# Reshaping a minibinder against a phage tail assembly protein

The target is a phage tail assembly protein from Mycobacteroides chelonae.

Target sequence: MSNVFTLDSYREEVEREFAPFKLQITEDVTLTLRNLIRIPETKRKKAFSLIEELQDVKASDSRDISDNGDSLDLAAAIGLQLIPLVADNETVANQLVEAIRDDVPLIMKVLEGWMEATQVGEATSSEG

Starting binder: SNYLLLSFRIMIVSLFAQYNPEFRHRVSEIRERAERASSEEERRRIAEELDEVMSELVEFLRSQ

A model of the two together, with the target as the first chain:
């Protein structure tokens, strides 16, 4: 065993470096949201097209706070589409989407958890 | 509500920017400024900078 490397040990290294986010949806169901670099290229390109859609989402120049509701809904819809693309189980991913689709702060919390868990090289921030 | 929208947009852009050091740095600075922002005017200026970064990021990703 002195100079034989295993595929499983390399997988463990990659898993540690590009860690997923794990979310318990129910007592018995856990969903894994993977790092973008670890999903298939076709799904990664689909995820990229969603950032193009995000370009149309801007805060209104109006002082009327209700004008930003549509923009927030669009951003949330884009975020919801990311979940099935990065999930390890499409059926469970769709279950999560249906459970949170009407609750924008909750959608934000899920995506924030995913972003924080999967960031590369940002283990800690300096307290600013 | 403008804070939440800005935070949402920064978060999504960060997910795509993290794999390029220049974009990662620019978005990280935007995120830090957004966290410190104390006025809607400041948040609007930050949102405009995010729009610029996002346009450049999209163009970069298309070229890949």
């Amino acid at each position: 065993m002195s100079n034989v490397f295993t595929l499983d040990s390399y997988r463990e290294e990659v898993e540690r470096e590009f860690a997923p986010f794990k979310l318990q949806i129910t007592e018995d169901v856990t969903l894994t949201l993977r790092n973008l670099i670890r999903i298939p290229e076709t799904k990664r390109k689909k995820a990229f097209s969603l950032i193009e859609e995000l370009q149309d989402v801007k805060a209104s120049d109006s002082r009327d706070i209700s004008d930003n509701g549509d923009s927030l809904d669009l951003a949330a819809a884009i975020g919801l589409q990311l979940i099935p693309l990065v999930a390890d189980n499409e059926t469970v991913a769709n279950q999560l989407v249906e459970a949170i689709r009407d609750d924008v702060p909750l959608i934000m919390k899920v995506l924030e958890g995913w972003m924080e868990a999967t960031q590369v090289g940002e283990a800690t921030s300096s307290e600013g | 509500s403008n804070y939440l929208l800005l935070s949402f947009r920064i978060m999504i852009v960060s997910l795509f920017a993290q794999y390029n050091p220049e974009f990662r740095h620019r978005v990280s600075e935007i995120r830090e400024r957004a966290e410190r922002a104390s006025s809607e005017e400041e948040r609007r200026r930050i949102a405009e900078e995010l729009d610029e970064v996002m346009s450049e990021l999209v163009e970069f990703l298309r070229s890949q």

Every structure and binding outcome here is computed, not measured.

## Trial 1: arginine 24 to glycine, arginine 31 to tyrosine, aspartate 51 to alanine

On the binder's second helix, Arg24 hydrogen-bonds to the target's Val120 backbone, and Arg31 grazes target Met115, Gln119 and Glu122. Third-helix Asp51 rests against target Lys58.

The swaps are predicted to weaken binding greatly and are dropped. No reliable pose emerges. Glycine cannot replace arginine's hydrogen bond and may loosen the helix, but no swap is isolated.

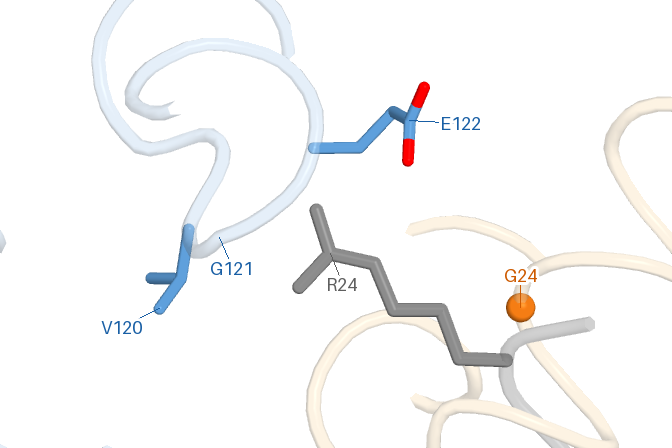
Arginine 24 to glycine near Val120, with the old side chain gray, the new orange and target residues blue. These views use one predicted model apiece and draw its polar contacts as dashes; only those that persist from model to model count as bonds in the text.

## Trial 2: methionine 11 to asparagine, phenylalanine 16 to glutamate

On the binder's first helix, Met11 touches target Met108, Leu111, Glu112 and Met115, while Phe16 meets target Leu36, Ala47, Phe48 and Ile51.

With these swaps, modelled engagement is far worse than the running best's, so they are discarded. The binder finds no convincing placement, probably because polar groups give up water without compensation in these largely oily patches.

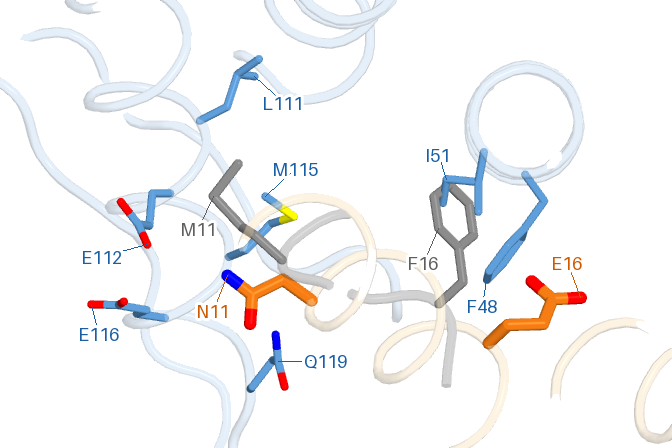
Methionine 11 to asparagine and phenylalanine 16 to glutamate, with target Phe48, Ile51, Leu111 and Met115.

## Trial 3: phenylalanine 16 to methionine, arginine 31 to lysine

Binder Phe16 occupies the patch around target Phe48, and Arg31 skims target Met115.

This variant is expected to bind much more loosely and is set aside. Met16 keeps the same partners, Lys31 has none, and binder Tyr19, Val58 and Arg62 each lose packing. A flexible chain may brace this region less well than a ring.

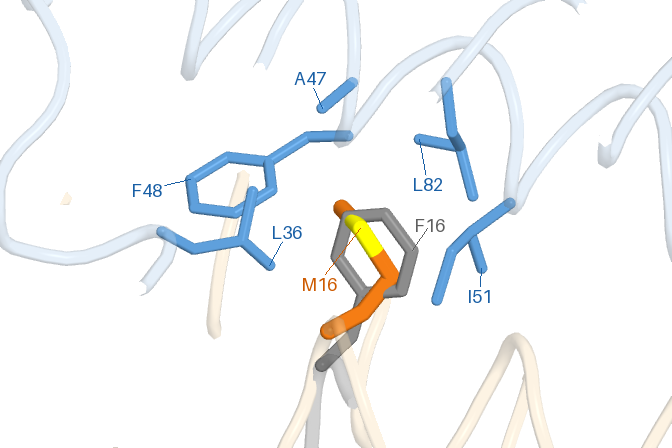
Phenylalanine 16 to methionine beside target Leu36, Ala47, Phe48 and Ile51.

## Trial 4: serine 1 to valine, arginine 62 to phenylalanine

The binder's terminal Ser1 brushes target Asn68. Third-helix Arg62 lies against target Phe48 and forms a salt bridge with Glu52.

The swaps leave predicted binding about unchanged, and the running best stands. Val1 makes no lasting contact, while Phe62 keeps target Phe48 but loses the salt bridge, suggesting that this charge pair is dispensable.

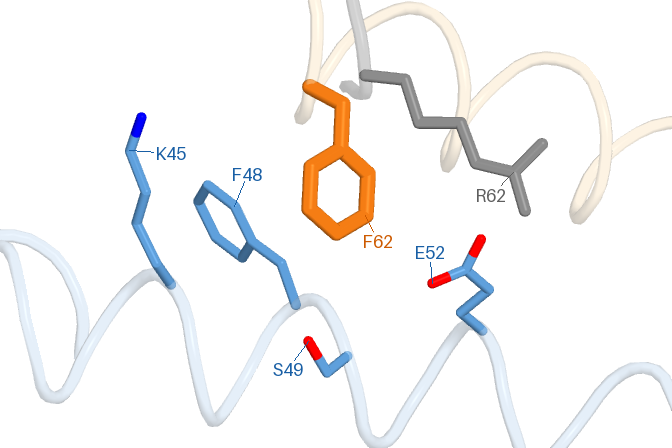
Arginine 62 to phenylalanine beside target Phe48 and Glu52.

## Trial 5: serine 1 to methionine, arginine 31 to valine

Binder Ser1 and Arg31 only skim the target, near Asn68 and Met115 respectively.

With both swaps, the target is predicted to be engaged worse, and neither is kept. Both new side chains lack steady partners, and binder Val58 leaves target Gln55. These small changes do not clearly explain the decline.

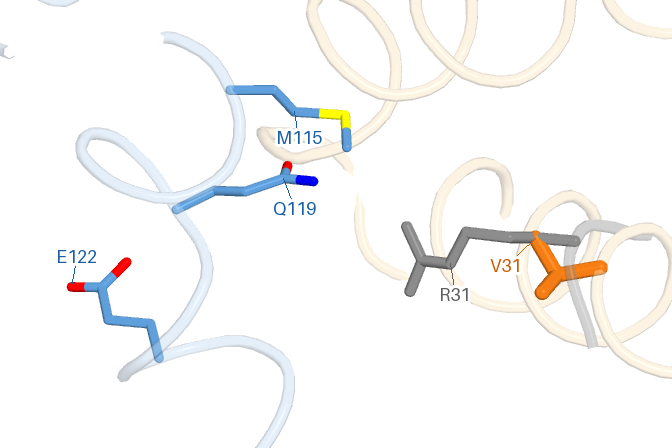
Arginine 31 to valine near target Met115, Gln119 and Glu122.

## Trial 6: methionine 11 to isoleucine, methionine 54 to glutamine

Binder Met11 lies between target Met108 and Met115. Binder Met54, on the third helix, touches target Leu54 and Gln55.

This version is computed to bind more tightly and becomes the running best. Both positions keep their partners, and Gln54 adds a hydrogen bond to the target's Leu54 backbone. Binder Leu5 and Phe16 also reach target Val57 and Leu82, respectively. Isoleucine's stiffer shape or glutamine's amide could be responsible.

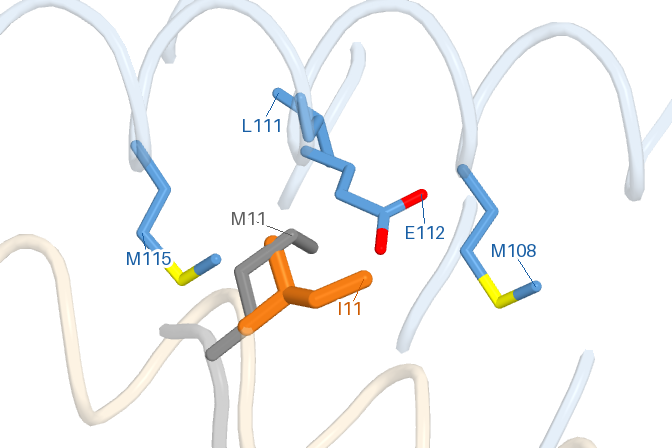
Methionine 11 to isoleucine among target Met108, Leu111, Glu112 and Met115.

## Trial 7: phenylalanine 8 to glutamine, glutamine 18 to leucine, alanine 47 to leucine

The binder's first-helix Phe8 nestles among target Ala75, Ala76, Val104, Ile107, Met108 and Leu111. Further along, Gln18 hydrogen-bonds to target Thr118 and the Val120 backbone. Third-helix Ala47 touches target Ala59.

The swaps sharply weaken predicted binding and are rejected. No dependable pose remains. Placing an amide in a hydrophobic pocket is a plausible cause, though Leu18 also forfeits hydrogen bonding.

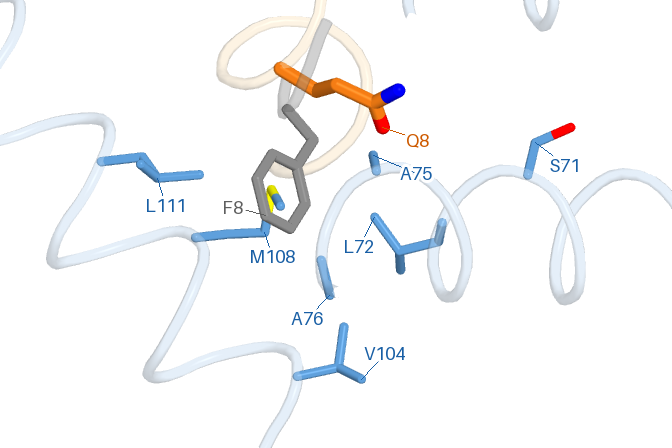
Phenylalanine 8 to glutamine among target Ala75, Val104, Met108 and Leu111.

## Trial 8: leucine 4 to phenylalanine, arginine 31 to serine

Early in the binder's first helix, Leu4 touches target Leu72 and Met108. Binder Arg31 now leans on target Met115.

With these swaps, modelled engagement roughly matches the running best, which stays. Phe4 additionally reaches target Val104 and Pro105, while Ser31 loses contact. The gain and loss may cancel, or both may matter little.

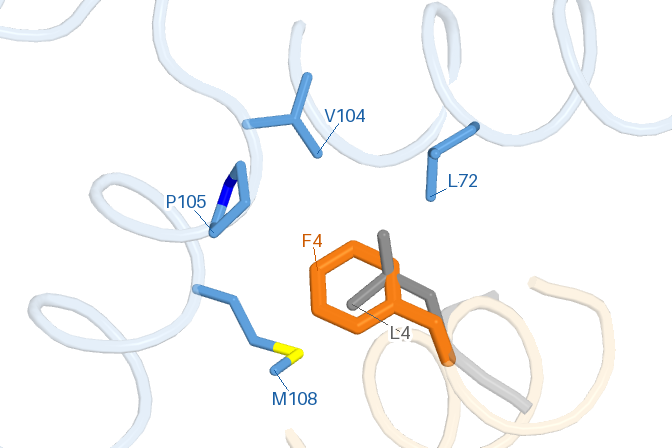
Leucine 4 to phenylalanine near target Leu72, Val104, Pro105 and Met108.

## Trial 9: leucine 4 to methionine, serine 14 to methionine, arginine 31 to tyrosine

Binder Leu4 contacts target Leu72 and Met108, while first-helix Ser14 and second-helix Arg31 flank target Met115.

Tighter binding is predicted, making this the running best. Met4 adds target Pro105, Met14 adds target Gln119, and Tyr31 hydrogen-bonds to target Glu112. All keep their earlier partners, so broader coverage probably helps, though the credit is shared. Tyr31's presence here suggests its companions caused the trouble in trial 1.

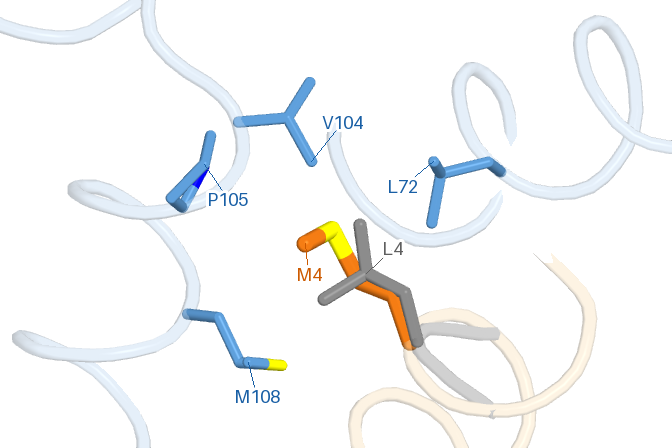
Leucine 4 to methionine near target Leu72, Pro105 and Met108.

## Trial 10: methionine 4 to serine, phenylalanine 8 to tryptophan

Binder Met4 spans target Leu72, Pro105 and Met108, beside Phe8 in its pocket.

The pair weakens computed binding severely and is dropped. Ser4 only grazes target Leu72, whereas Trp8 retains the pocket contacts. Lost hydrophobic cover, crowding by the larger ring, or both could account for this.

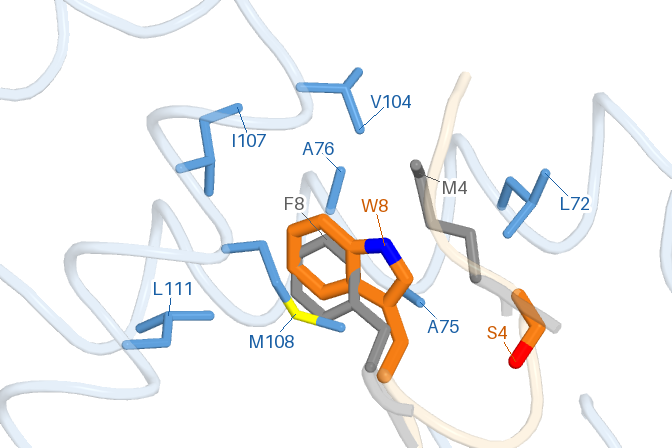
Phenylalanine 8 to tryptophan and methionine 4 to serine, with target Leu72, Ala75, Val104 and Met108.

## Trial 11: leucine 5 to isoleucine, phenylalanine 16 to tyrosine

The binder's first-helix Leu5 touches target Val57, Ser71 and Leu72. Binder Phe16 sits among target Leu36, Ala47, Phe48, Ile51 and Leu82.

With these swaps, predicted engagement falls far below the running best, which remains. The pose shifts. Ile5 trades target Val57 and Ser71 for Asn68, while Tyr16 hydrogen-bonds to the target's Ala47 backbone but loses Leu36 and Leu82. Accommodating the hydroxyl may cost more packing than its bond repays.

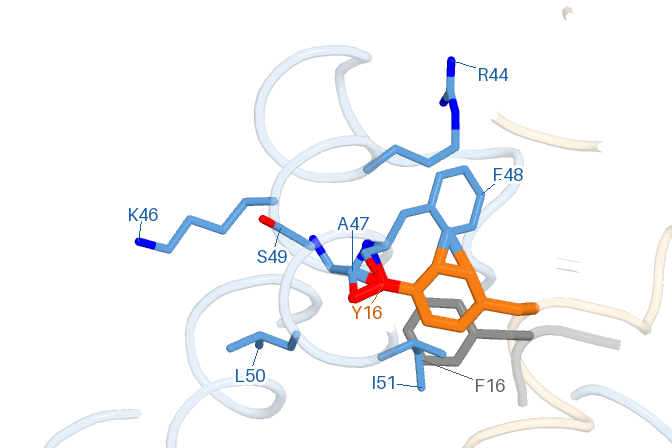
Phenylalanine 16 to tyrosine beside target Ala47, Phe48 and Ile51.

## Trial 12: arginine 9 to aspartate, isoleucine 11 to lysine

On the binder's first helix, Arg9 touches target Val57, and Ile11 lies against target Met108, Leu111, Glu112 and Met115.

This variant is expected to bind far more loosely and is abandoned. It has no trustworthy pose. Burying lysine's charge is probably costly despite nearby target Glu112, and the charge reversal at binder position 9 may contribute.

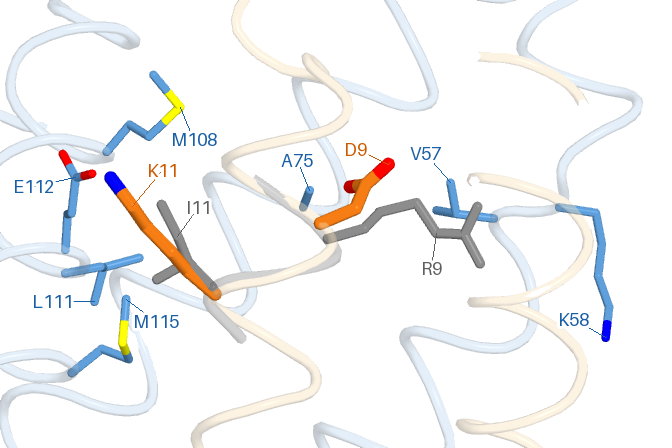
Isoleucine 11 to lysine and arginine 9 to aspartate, laid onto the earlier pose, with target Val57, Leu111 and Glu112.

## Trial 13: methionine 4 to valine, phenylalanine 8 to serine

Binder Met4 and Phe8 cover neighbouring hydrophobic surfaces that share target Met108.

The swaps greatly weaken modelled binding and are not kept. Val4 has no stable partner, and Ser8 retains only target Met108. A new salt bridge from binder Asp51 to target Lys58 apparently cannot offset the emptied pocket.

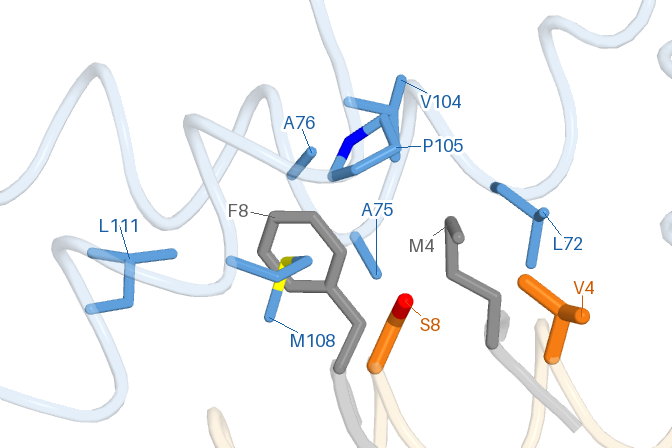
Phenylalanine 8 to serine and methionine 4 to valine, with target Leu72, Ala75, Met108 and Leu111.

## Trial 14: serine 1 to glutamine, glutamine 54 to valine, arginine 62 to tyrosine

Binder Ser1 grazes target Asn68, Gln54 touches target Gln55 and bonds to the target's Leu54 backbone, and Arg62 pairs with target Glu52.

With these swaps, the target is engaged worse in the prediction, so the running best holds. Gln1 brushes target Leu72, Tyr62 touches target Phe48 and hydrogen-bonds to Glu52, and Val54 keeps only target Gln55. Since a ring at binder position 62 was tolerated earlier, valine's short reach is a likelier culprit.

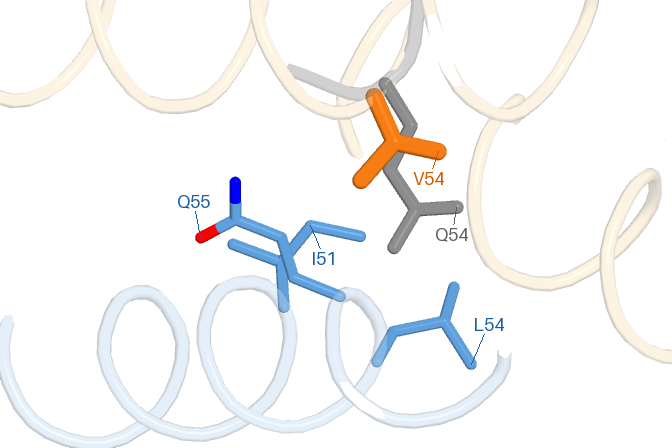
Glutamine 54 to valine near target Ile51, Leu54 and Gln55.

## Trial 15: valine 13 to threonine, glutamine 18 to asparagine

The binder's first-helix Val13 lightly touches target Ile51 and Leu54, and Gln18 here hydrogen-bonds to target Asn35 and Thr118.

This design is predicted to bind more tightly and takes over as the running best. Thr13 remains marginal, while Asn18 bonds to the target's Thr118 backbone. Binder Arg44 no longer sits near the like-charged target Arg63, but that also happens in trials 10 and 14. The contacts leave the gain largely unexplained.

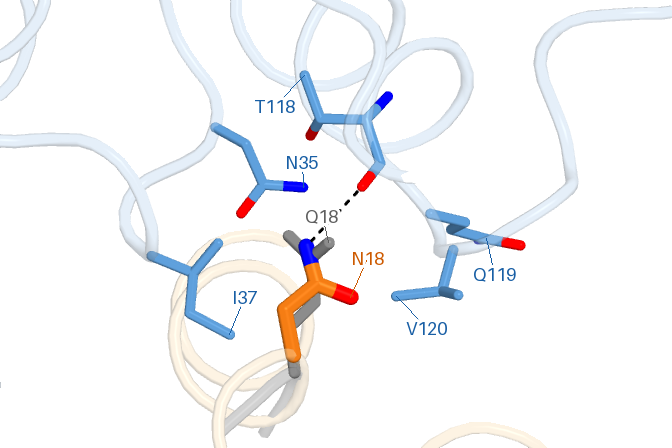
Glutamine 18 to asparagine near target Asn35, Thr118 and Val120.

## Trial 16: isoleucine 11 to valine, phenylalanine 16 to leucine

Binder Ile11 contacts target Leu111, Glu112 and Met115, while Phe16 reaches across its patch to target Leu36 and Leu82.

The swaps weaken predicted binding and are discarded. Val11 keeps its partners and adds target Met108, but Leu16 loses both target leucines. Although binder Ile12 gains target Ile78 and Gly79, the smaller side chains probably fill their sites less fully.

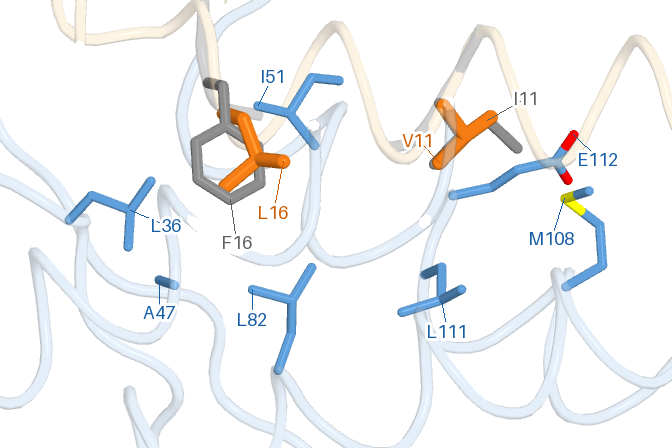
Phenylalanine 16 to leucine and isoleucine 11 to valine, with target Leu36, Ile51, Leu82 and Leu111.

## Trial 17: isoleucine 11 to leucine, leucine 15 to valine

Binder Ile11 touches target Leu111, Glu112 and Met115. One turn along, Leu15 meets target Trp114 and Met115.

With this pair, computed engagement is much worse, and the running best stays. Leu11 loses target Leu111, Val15 adds target Leu36, and binder Asn18 loses its hydrogen bond. Altered branching may change how the helix settles, and valine is less suited to helices.

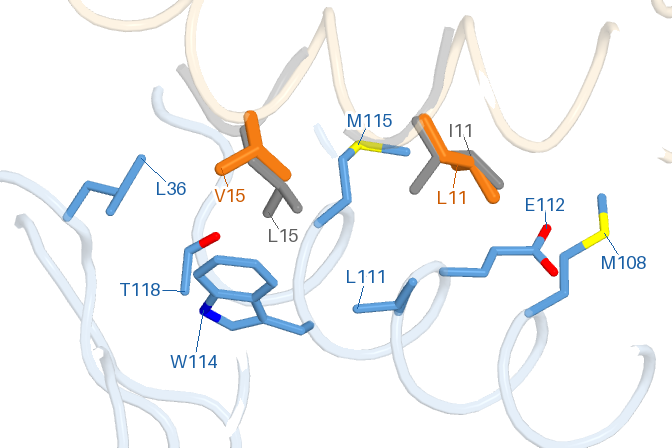
Isoleucine 11 to leucine and leucine 15 to valine, with target Leu111, Trp114 and Met115.

## Trial 18: tyrosine 19 to phenylalanine, arginine 24 to serine, glutamine 54 to leucine

The binder's first-helix Tyr19 bonds to the target's Leu36 backbone and touches Ile37, Arg44 and Phe48. Binder Arg24 rests on target Val120, and Gln54 now only skims target Leu54 and Gln55.

Much looser binding is predicted, so these swaps are dropped. Phe19 keeps only target Ile37 and Arg44, and Ser24 loses contact. Leu54 gains packing on target Ile51, Leu54 and Gln55, apparently too little to replace the hydroxyl and arginine's reach.

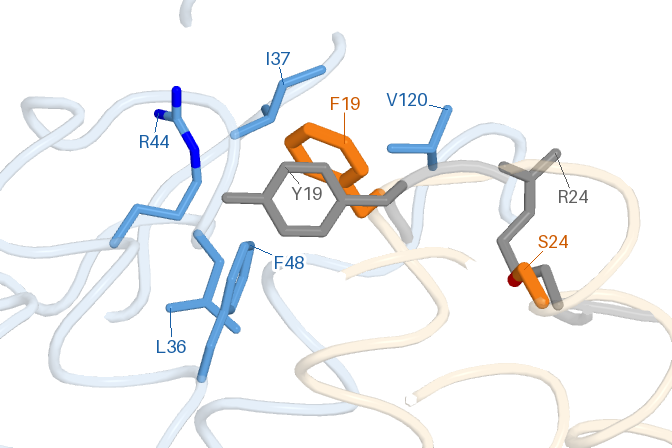
Tyrosine 19 to phenylalanine and arginine 24 to serine, with target Leu36, Ile37, Arg44 and Val120.

## Trial 19: leucine 5 to isoleucine, valine 58 to phenylalanine

Binder Leu5 lies against target Ser71 and Leu72. Third-helix Val58 meets target Ile51, Glu52 and Gln55.

The swaps weaken expected binding substantially and are rejected. Ile5 trades target Ser71 for Ala59 and Asn68, while Phe58 retains only target Gln55. The ring may be too bulky, but Ile5 also features in trial 11, so either could be at fault.

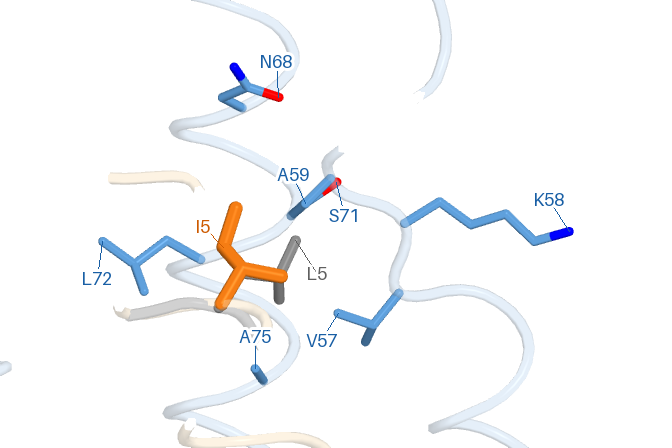
Leucine 5 to isoleucine near target Ala59, Asn68, Ser71 and Leu72.

## The resulting design

The overall best comes from trial 15 and carries Met4, Ile11, Thr13, Met14, Asn18, Tyr31 and Gln54. It is predicted to bind far better than the start, with a confidently modelled interface.

Final binder: SNYMLLSFRIIITMLFANYNPEFRHRVSEIYERAERASSEEERRRIAEELDEVQSELVEFLRSQ

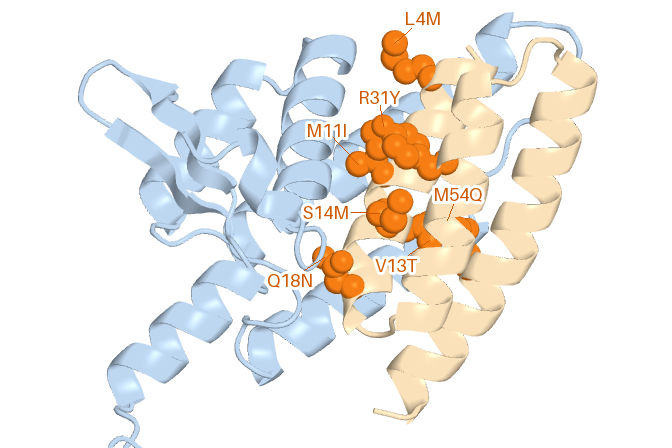
The final complex, with the target pale blue, the binder pale orange and changed side chains as orange spheres.

## What this target wants

The predictions favor a hydrophobic face on the binder's first helix. Phenylalanine suits both position 8, in the pocket around target Ala75 and Leu111, and position 16, beside target Phe48 and Ile51. Position 4 accepts a sizeable nonpolar side chain, and the best design has leucines at 5 and 15 and isoleucine at 11.

Around that core, the predictions favor hydrogen-bonding groups: binder Asn18 and Tyr19 toward the target's backbone, and Tyr31 toward target Glu112. Binder Met14 covers target Met115, Arg24 reaches target Val120, and compact Val58 fits against target Ile51. Binder position 62 appears more forgiving.

The computed results argue against polar or charged side chains in the core, against shrinking positions 4, 8 and 16, and against assuming that leucine, isoleucine and valine are interchangeable. Because every trial combines swaps, each single-position preference remains an inference.